Q: One tyrosine stands out in the site on this target: it lies in a loop, with acidic residues on several sides. What makes a binder better against such a surface? The target is a MaoC family dehydratase from Sphingomonadaceae, and the starting binder is an 87-residue minibinder. Structures and outcomes alike are computed, not measured: each effect on binding comes from how a structure prediction model scores the interface.
Target sequence: MPGVWFDEMYVGQEFDHPIRRTVTETDNVLFTAMTHNPALLHLDEEYMKGTEFGARIVNSAFTLGLMVGISVGDTTLGTAVANLGWDEVRFPKPLFHGDTVNVRSEVIELRESKSRPDAGIVTFLHQAFNQHGDLVASCKRSGLQRKKPVS
Starting binder: MTIAELRKEINEAIVDYLKEARQALKDGDLEEALEYYDEVHSILISFLKNAKTPEQAEAVLRILPSFLANVAEQIAKFEKEQAAKAN

Co-folded model of the target and the binder:
């Protein structure tokens, strides 16, 4: 149940990741501080009371990291060589403190690596949802993925 | 044919059926989804039957268990979601 080998993947393969995670004020404030982001959107509750959101919203960079992290255990843990990039990163709806996130992923592309014959390049679609089923984040993530070792 | 070419042909042959199965589950139609999964299974067995080398057969056999495990997970998710709606 760690990650999957490249040569055992197929396009259209789906992952409903087993981890759910409630996002806390501590998560958001700590991440925002660690990345030196001073935005009132994440840090000033009095300011946010007057906005259409009504409360601080979770830093979207934290949400991206959380979405990818939840996906690791049953996709790339122990089988990834390197992350190559993210594309089409979207945040369709805000995430708030107390929201619980779950993630699904899909293999949308597989291609051989010309420079690494023992690996291939997988592209995942990752999607994160809140407890109401709203899409709060999505991205396409490409990685260099090991083939099953010859034994 | 190379193993990379074989894998590409397999993925091209199955991807639309997998999309249809996912849509059927979204629509609440487990029976329709199972029909699409059965088609994918039949396609994989056809590639296995037509393999010309042990390496080609092995390539199919590396995918087949992953596919079957994934079907089981999707059915379990569907049943859990239907039970939650009923309660």

A: The tyrosine is the target's Y10. In the starting model, the binder's I14 and L18 from helix 1, and I63, S66, F67 and N70 from helix 3, all gather on it. Around it lie the target's acids D7, E8, E14, D16, E106 and E112, with basic R104, K147 and K148 among them. Helix 2 of the binder makes no steady contact.

Q: Take the double mutant R22N+S66W. What do those residues do beforehand?

A: On helix 1, the binder's R22 packs against the target's E14 and forms a salt bridge with E106, though like-charged R104 is close. On helix 3, S66 hydrogen-bonds to the backbone of the target's E8 and touches Y10. The mutant is less likely to bind, by the model. N22 hydrogen-bonds to the target's E14 and R104, while W66 packs on V4 and E8 and hydrogen-bonds to E8. The binder's N70 loses its hydrogen bond to Y10. A likely factor is that neutral asparagine cannot replace the salt bridge to E106. The start remains the current lead.

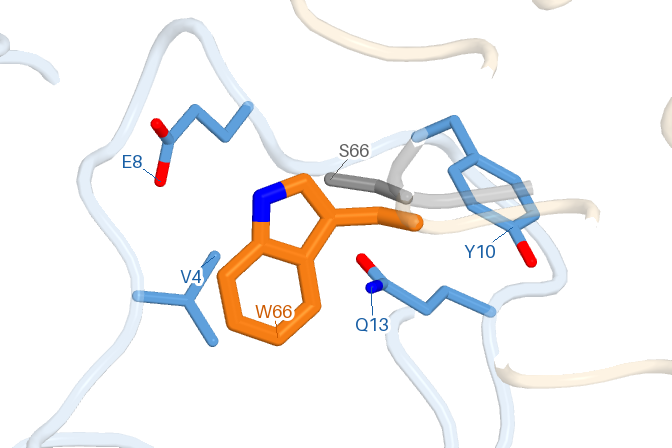
Binder substitution S66→W, old side chain gray and new one orange, near the target's V4, E8, Y10 and Q13 in blue. These views use one predicted model apiece and draw its polar contacts as dashes; the text counts only contacts that most of the models share.

Q: What about R7→K+V15→F, both on helix 1?

A: R7 hydrogen-bonds to the backbone of the target's F6, D7 and M9 and packs on D7; V15 packs on V11. Together, the substitutions are predicted to be strongly damaging. K7 keeps only slight contact with the target's D7 and E112, whereas F15 still covers V11 and reaches G12. The binder's S66 also loses its packing on Y10. Lysine keeps the positive charge but has less hydrogen-bonding capacity than arginine, which may explain part of the loss. The lead is unchanged.

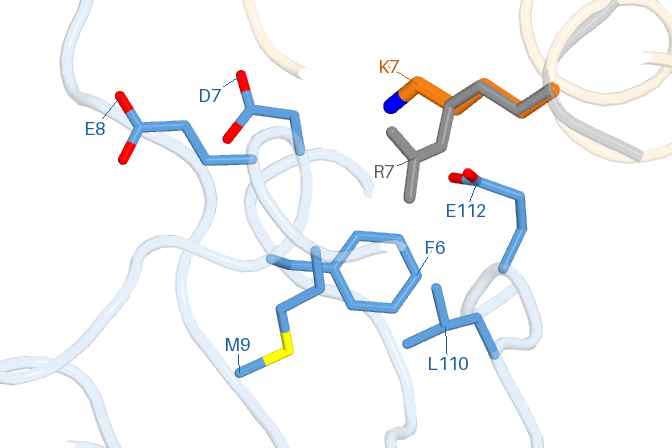
Binder substitution R7→K, near the target's F6, D7, E8, M9, L110 and E112.

Q: Next, R62→E+F67→L on helix 3?

A: R62 pairs with the target's D7 in a salt bridge and packs on D7 and K148, despite sharing a charge with K148. F67 lies against Y10. Predicted affinity is lower for this mutant, so it is not carried forward. E62 now pairs with the target's K148 but sits near like-charged E8; L67 still packs on Y10. The new salt bridge apparently does not make up for losing the one to D7, though the change at 67 may share the blame.

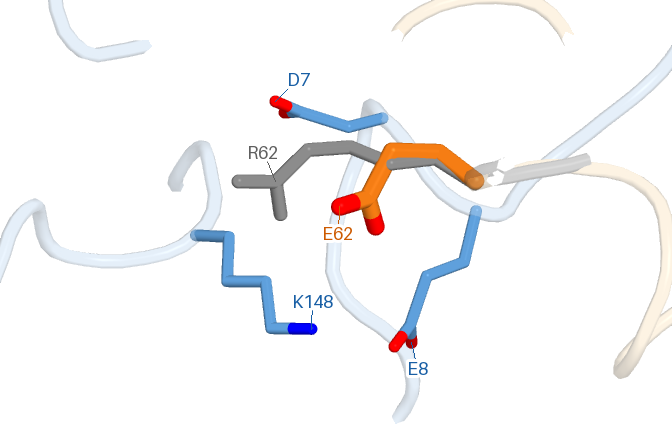
Binder substitution R62→E, near the target's D7, E8 and K148.

Q: And the triple mutant L18→M+R22→E+F67→S?

A: In the lead, L18 packs on the target's Y10 and G12, R22 engages E14 and E106, and F67 covers Y10. Computed binding goes down sharply, and the lead stands. The model does not settle on a reliable placement, so there are no new contacts to interpret. One plausible problem is charge: R22→E brings an acid to a spot lined by the target's E14 and E106.

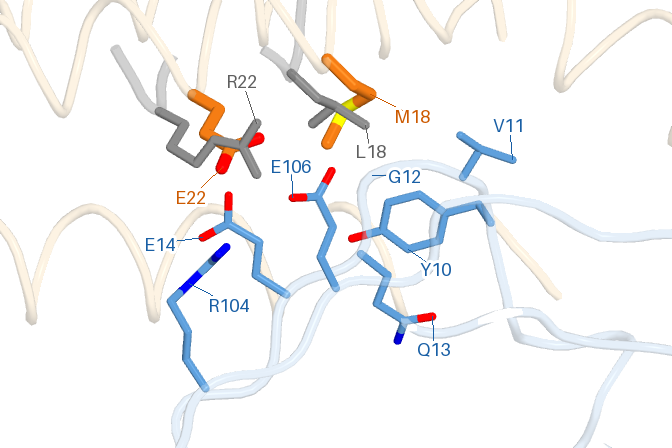
Binder substitutions R22→E and L18→M, near the target's Y10, V11, G12, Q13, E14, R104 and E106.

Q: Consider A4→K+S66→H+N70→L.

A: A4 packs on the target's E112. S66 hydrogen-bonds to the backbone of E8 and touches Y10, while N70 hydrogen-bonds to Y10 and to the backbone of E14. The combination is expected to hurt binding, and it is dropped. K4 stays packed on E112; H66 packs on and hydrogen-bonds to the target's E8 but leaves Y10; L70 merely packs on E14. Leucine cannot make the side-chain hydrogen bonds that N70 made, a probable contributor.

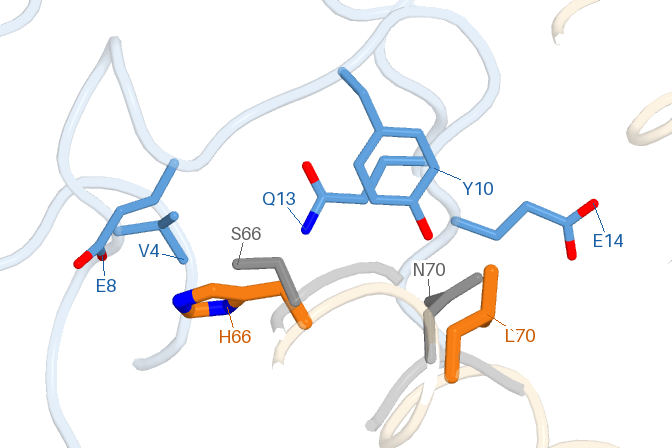
Binder substitutions S66→H and N70→L, near the target's V4, E8, Y10, Q13 and E14.

Q: Now L18→V+L25→R, both on helix 1?

A: L18 packs on the target's Y10 and G12, and L25 has no steady contact. This mutant is predicted to be advantageous and becomes the current lead. V18 keeps both contacts, and R25 forms a salt bridge with the target's E14. Elsewhere, R7 gives up its three backbone hydrogen bonds for a salt bridge with E112, near like-charged K147, and R62 also packs on E8. The added pairings of opposite charge probably help, but the two substitutions are not separated.

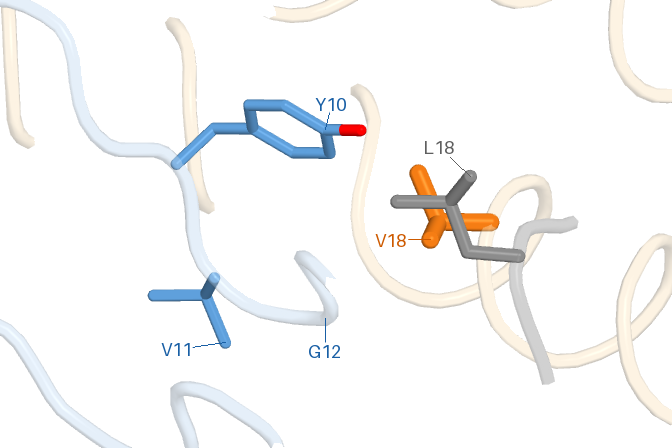
Binder substitution L18→V, near the target's Y10, V11 and G12.

Q: From that lead, what happens with I14→F+V18→Q+N70→Y?

A: I14 and V18 both pack on the target's Y10, with V18 also on G12, and N70 hydrogen-bonds to Y10 and to the backbone of E14. The model expects a large loss of binding, so the lead holds. It offers no trustworthy pose, which leaves the new contacts unknown. Polar glutamine may suit the nonpolar position 18 poorly, but nothing here isolates it.

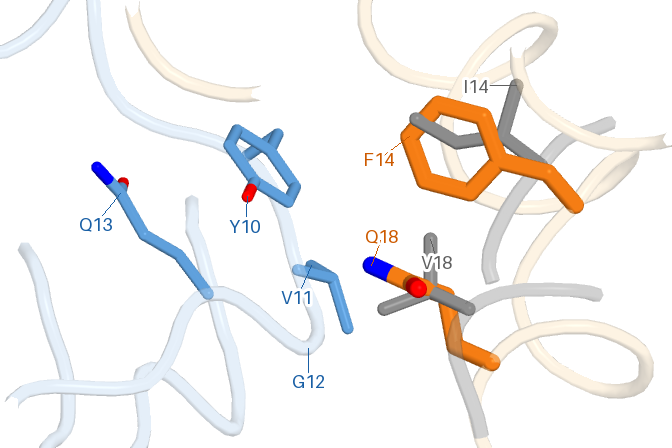
Binder substitutions V18→Q and I14→F, near the target's Y10, V11, G12 and Q13.

Q: And K8→E+R22→K+A69→K?

A: K8 and A69 make no steady contact; R22 packs on the target's E14 and pairs with E106, close to R104. Predicted affinity is higher, and this triple mutant is the new current lead. K22 keeps the packing and the salt bridge without crowding like-charged R104, which may be a benefit. E8 of the binder now packs on the target's E112, an acid beside an acid, so charge does not explain that contact. K69 still touches nothing steadily, while the binder's S66 and N70 now pack on Y10. Credit belongs to the set.

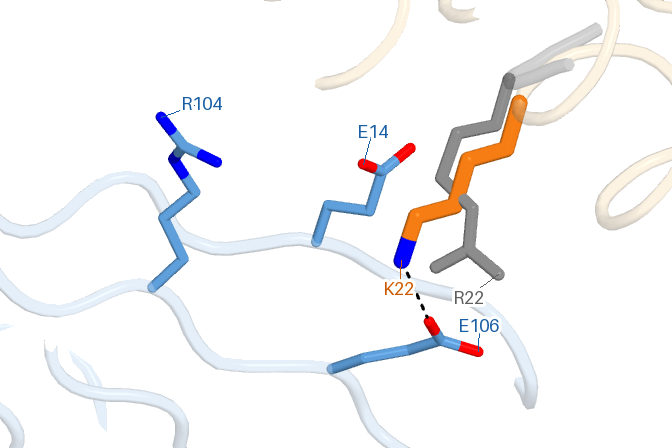
Binder substitution R22→K, near the target's E14, R104 and E106.

Q: On helix 3, how does R62→S+Q74→M+K77→I fare?

A: R62 holds the target's D7 by a salt bridge and packs on E8 and K148. Q74 packs on E14 and hydrogen-bonds to D16; K77 forms a salt bridge with D16, near R104. By the model, the mutant is less likely to bind, and the lead stays. S62 makes only faint contact with the target's D7 and E8, M74 keeps E14 alone, and I77 packs on D16 without pairing. The binder's E81 gains a salt bridge with R104, but its E8 and S66 lose their packing on E112 and Y10. Swapping charged and polar groups for uncharged or nonpolar ones beside acids is the likely cost.

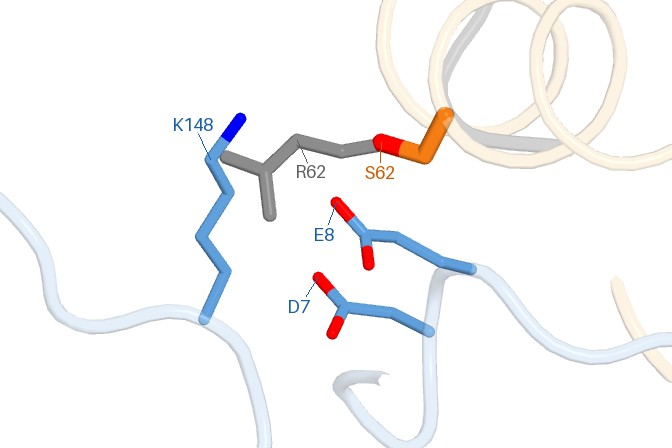
Binder substitution R62→S, near the target's D7, E8 and K148.

Q: What of H41→Y+I75→V?

A: Neither H41, on helix 2, nor I75, on helix 3, touches the target steadily. The pair is predicted to be tolerated, with binding about the same, and the lead is kept. Y41 and V75 remain out of contact; R62 additionally packs on the target's D7. Distance from the interface probably accounts for the small effect.

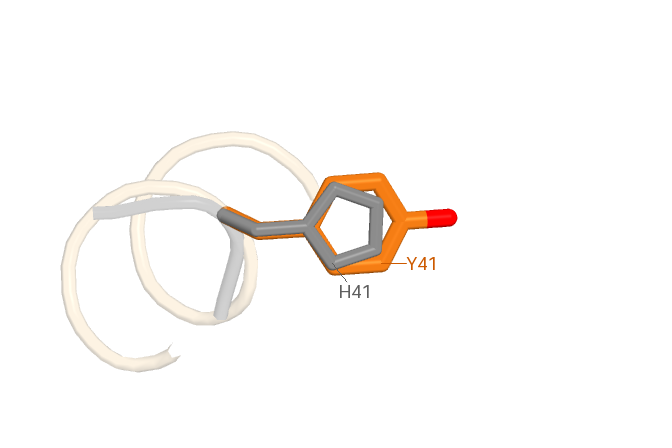
Binder substitution H41→Y, with no target residue close enough to be drawn.

Q: E8→I+F67→L?

A: The binder's E8 packs on the target's E112, and F67 on Y10. This mutant is predicted to be damaging and goes no further. I8 only grazes E112, L67 still packs on Y10, and R25 now lies near like-charged R104. Leucine lacks the aromatic ring that F67 sets against the tyrosine, a possible weakness, but the contacts do not show which substitution matters more.

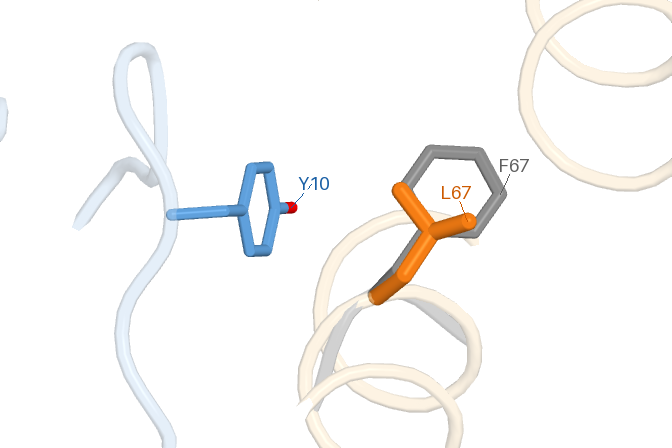
Binder substitution F67→L, near the target's Y10.

Q: R62→F+N70→K?

A: R62 pairs with the target's D7 and packs on E8 and K148; N70 packs on and hydrogen-bonds to Y10, and hydrogen-bonds to the backbone of E14. Computed binding goes down by a large margin, leaving the lead in place. F62 packs on the target's D7, E8 and K148, K70 packs only on E14, and Q74 loses its own packing on E14. Phenylalanine fills space but cannot neutralize D7, which may be one reason.

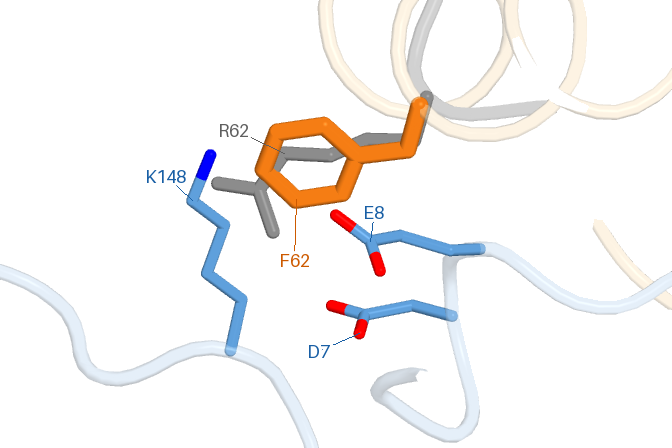
Binder substitution R62→F, near the target's D7, E8 and K148.

Q: And E20→L+R62→T+K80→R?

A: Only R62 has steady contacts beforehand: the salt bridge to the target's D7 and packing on E8 and K148. The mutant is expected to hurt binding badly, and it is set aside. T62 is left with a hydrogen bond from its own backbone to the target's K148; L20 and R80 touch nothing steadily. On helix 1, I3 now packs on D7, R7 on F6, and N11 hydrogen-bonds to the backbone of M9, while A4 and E8 leave the target's E112. Uncharged threonine cannot pair with D7, a likely part of the loss.

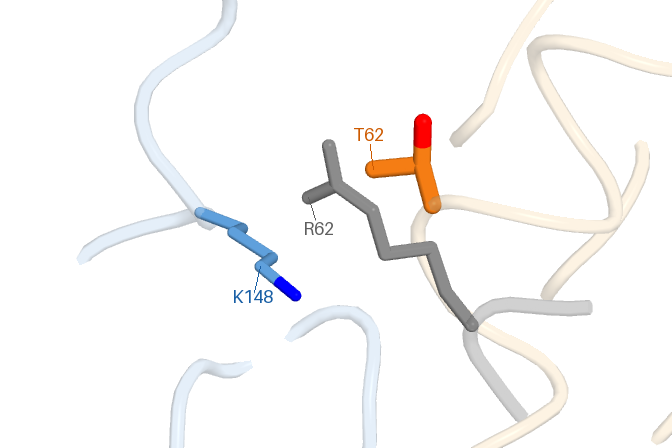
Binder substitution R62→T, with the old binder laid onto the new pose, near the target's K148.

Q: E73→Q+I75→V, both on helix 3?

A: Neither residue contacts the target steadily. Predicted binding is essentially unchanged, so the substitutions are tolerated but not adopted. Q73 and V75 also stay clear of the target, which fits the lack of effect.

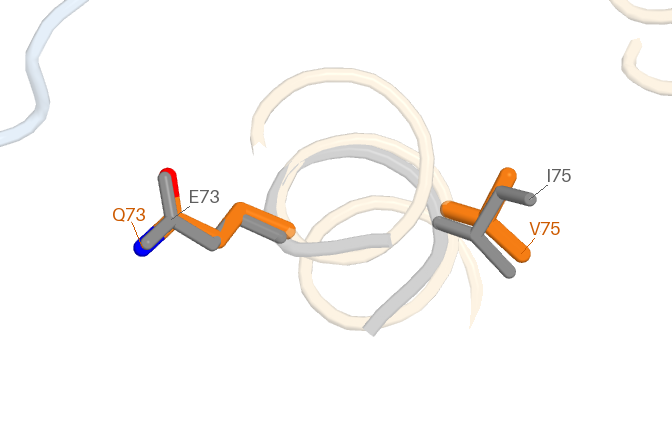
Binder substitutions E73→Q and I75→V, with no target residue close enough to be drawn.

Q: E32→K+K80→R?

A: E32, on helix 2, and K80, on helix 3, have no steady target contact. The model sees this mutant as neutral, and the lead is retained. K32 and R80 make no contact either, so even the charge reversal at 32 probably lies too far away to matter.

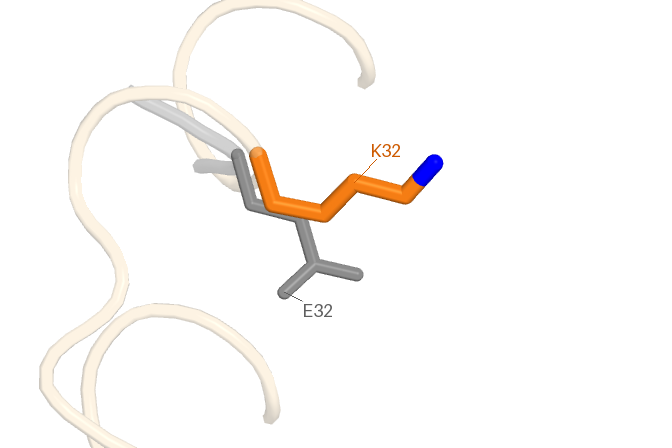
Binder substitution E32→K, with no target residue close enough to be drawn.

Q: R7→K+F67→P+K77→E?

A: In the lead, R7 packs on the target's D7 and pairs with E112, near K147; F67 covers Y10; K77 pairs with D16. The triple mutant is predicted to be severely damaging, and the lead survives. No dependable pose emerges, so its contacts cannot be read. K77→E would put an acid where the target presents D16, one plausible source of trouble among three.

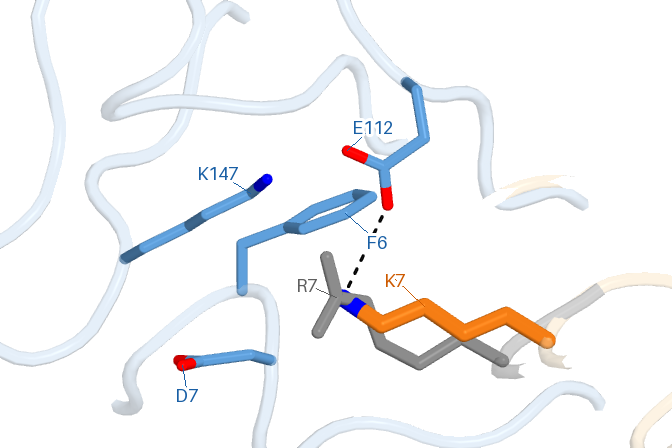
Binder substitution R7→K, near the target's F6, D7, E112 and K147.

Q: Which design is the overall best, then?

A: It is the start plus L18→V, L25→R, K8→E, R22→K and A69→K, with far higher predicted affinity than the start and a confidently modelled interface.
Best binder: MTIAELREEINEAIVDYVKEAKQARKDGDLEEALEYYDEVHSILISFLKNAKTPEQAEAVLRILPSFLKNVAEQIAKFEKEQAAKAN

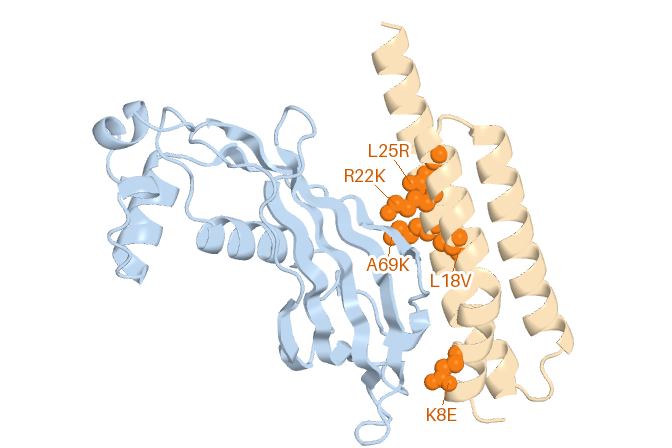
The whole complex, target pale blue and binder pale orange, with the side chains that differ from the start as orange spheres.

Q: What does this target want from a binder?

A: The predictions favor a compact patch on the target's Y10, ringed by positive charge. For the patch, they favor I14, V18, I63 and F67, with small S66 and polar N70 beside them; every replacement tried at 14, 66, 67 or 70 comes in a losing mutant. For the ring, they favor R62 toward D7, K77 toward D16, R25 toward E14, K22 toward E106 and R7 toward E112, with Q74 hydrogen-bonding to D16. Position 62 gives the steadiest signal: glutamate, serine, phenylalanine and threonine all accompany losses. Best avoided are acids at 22, 62 and 77, and lysine at 7. Acid is not barred everywhere, since the best design carries E8 near the target's E112. Positions 32, 41, 73 and 75 look free to vary. Because substitutions always come in groups, each of these lessons is a lean, not a proof, and whether any design really binds remains unknown.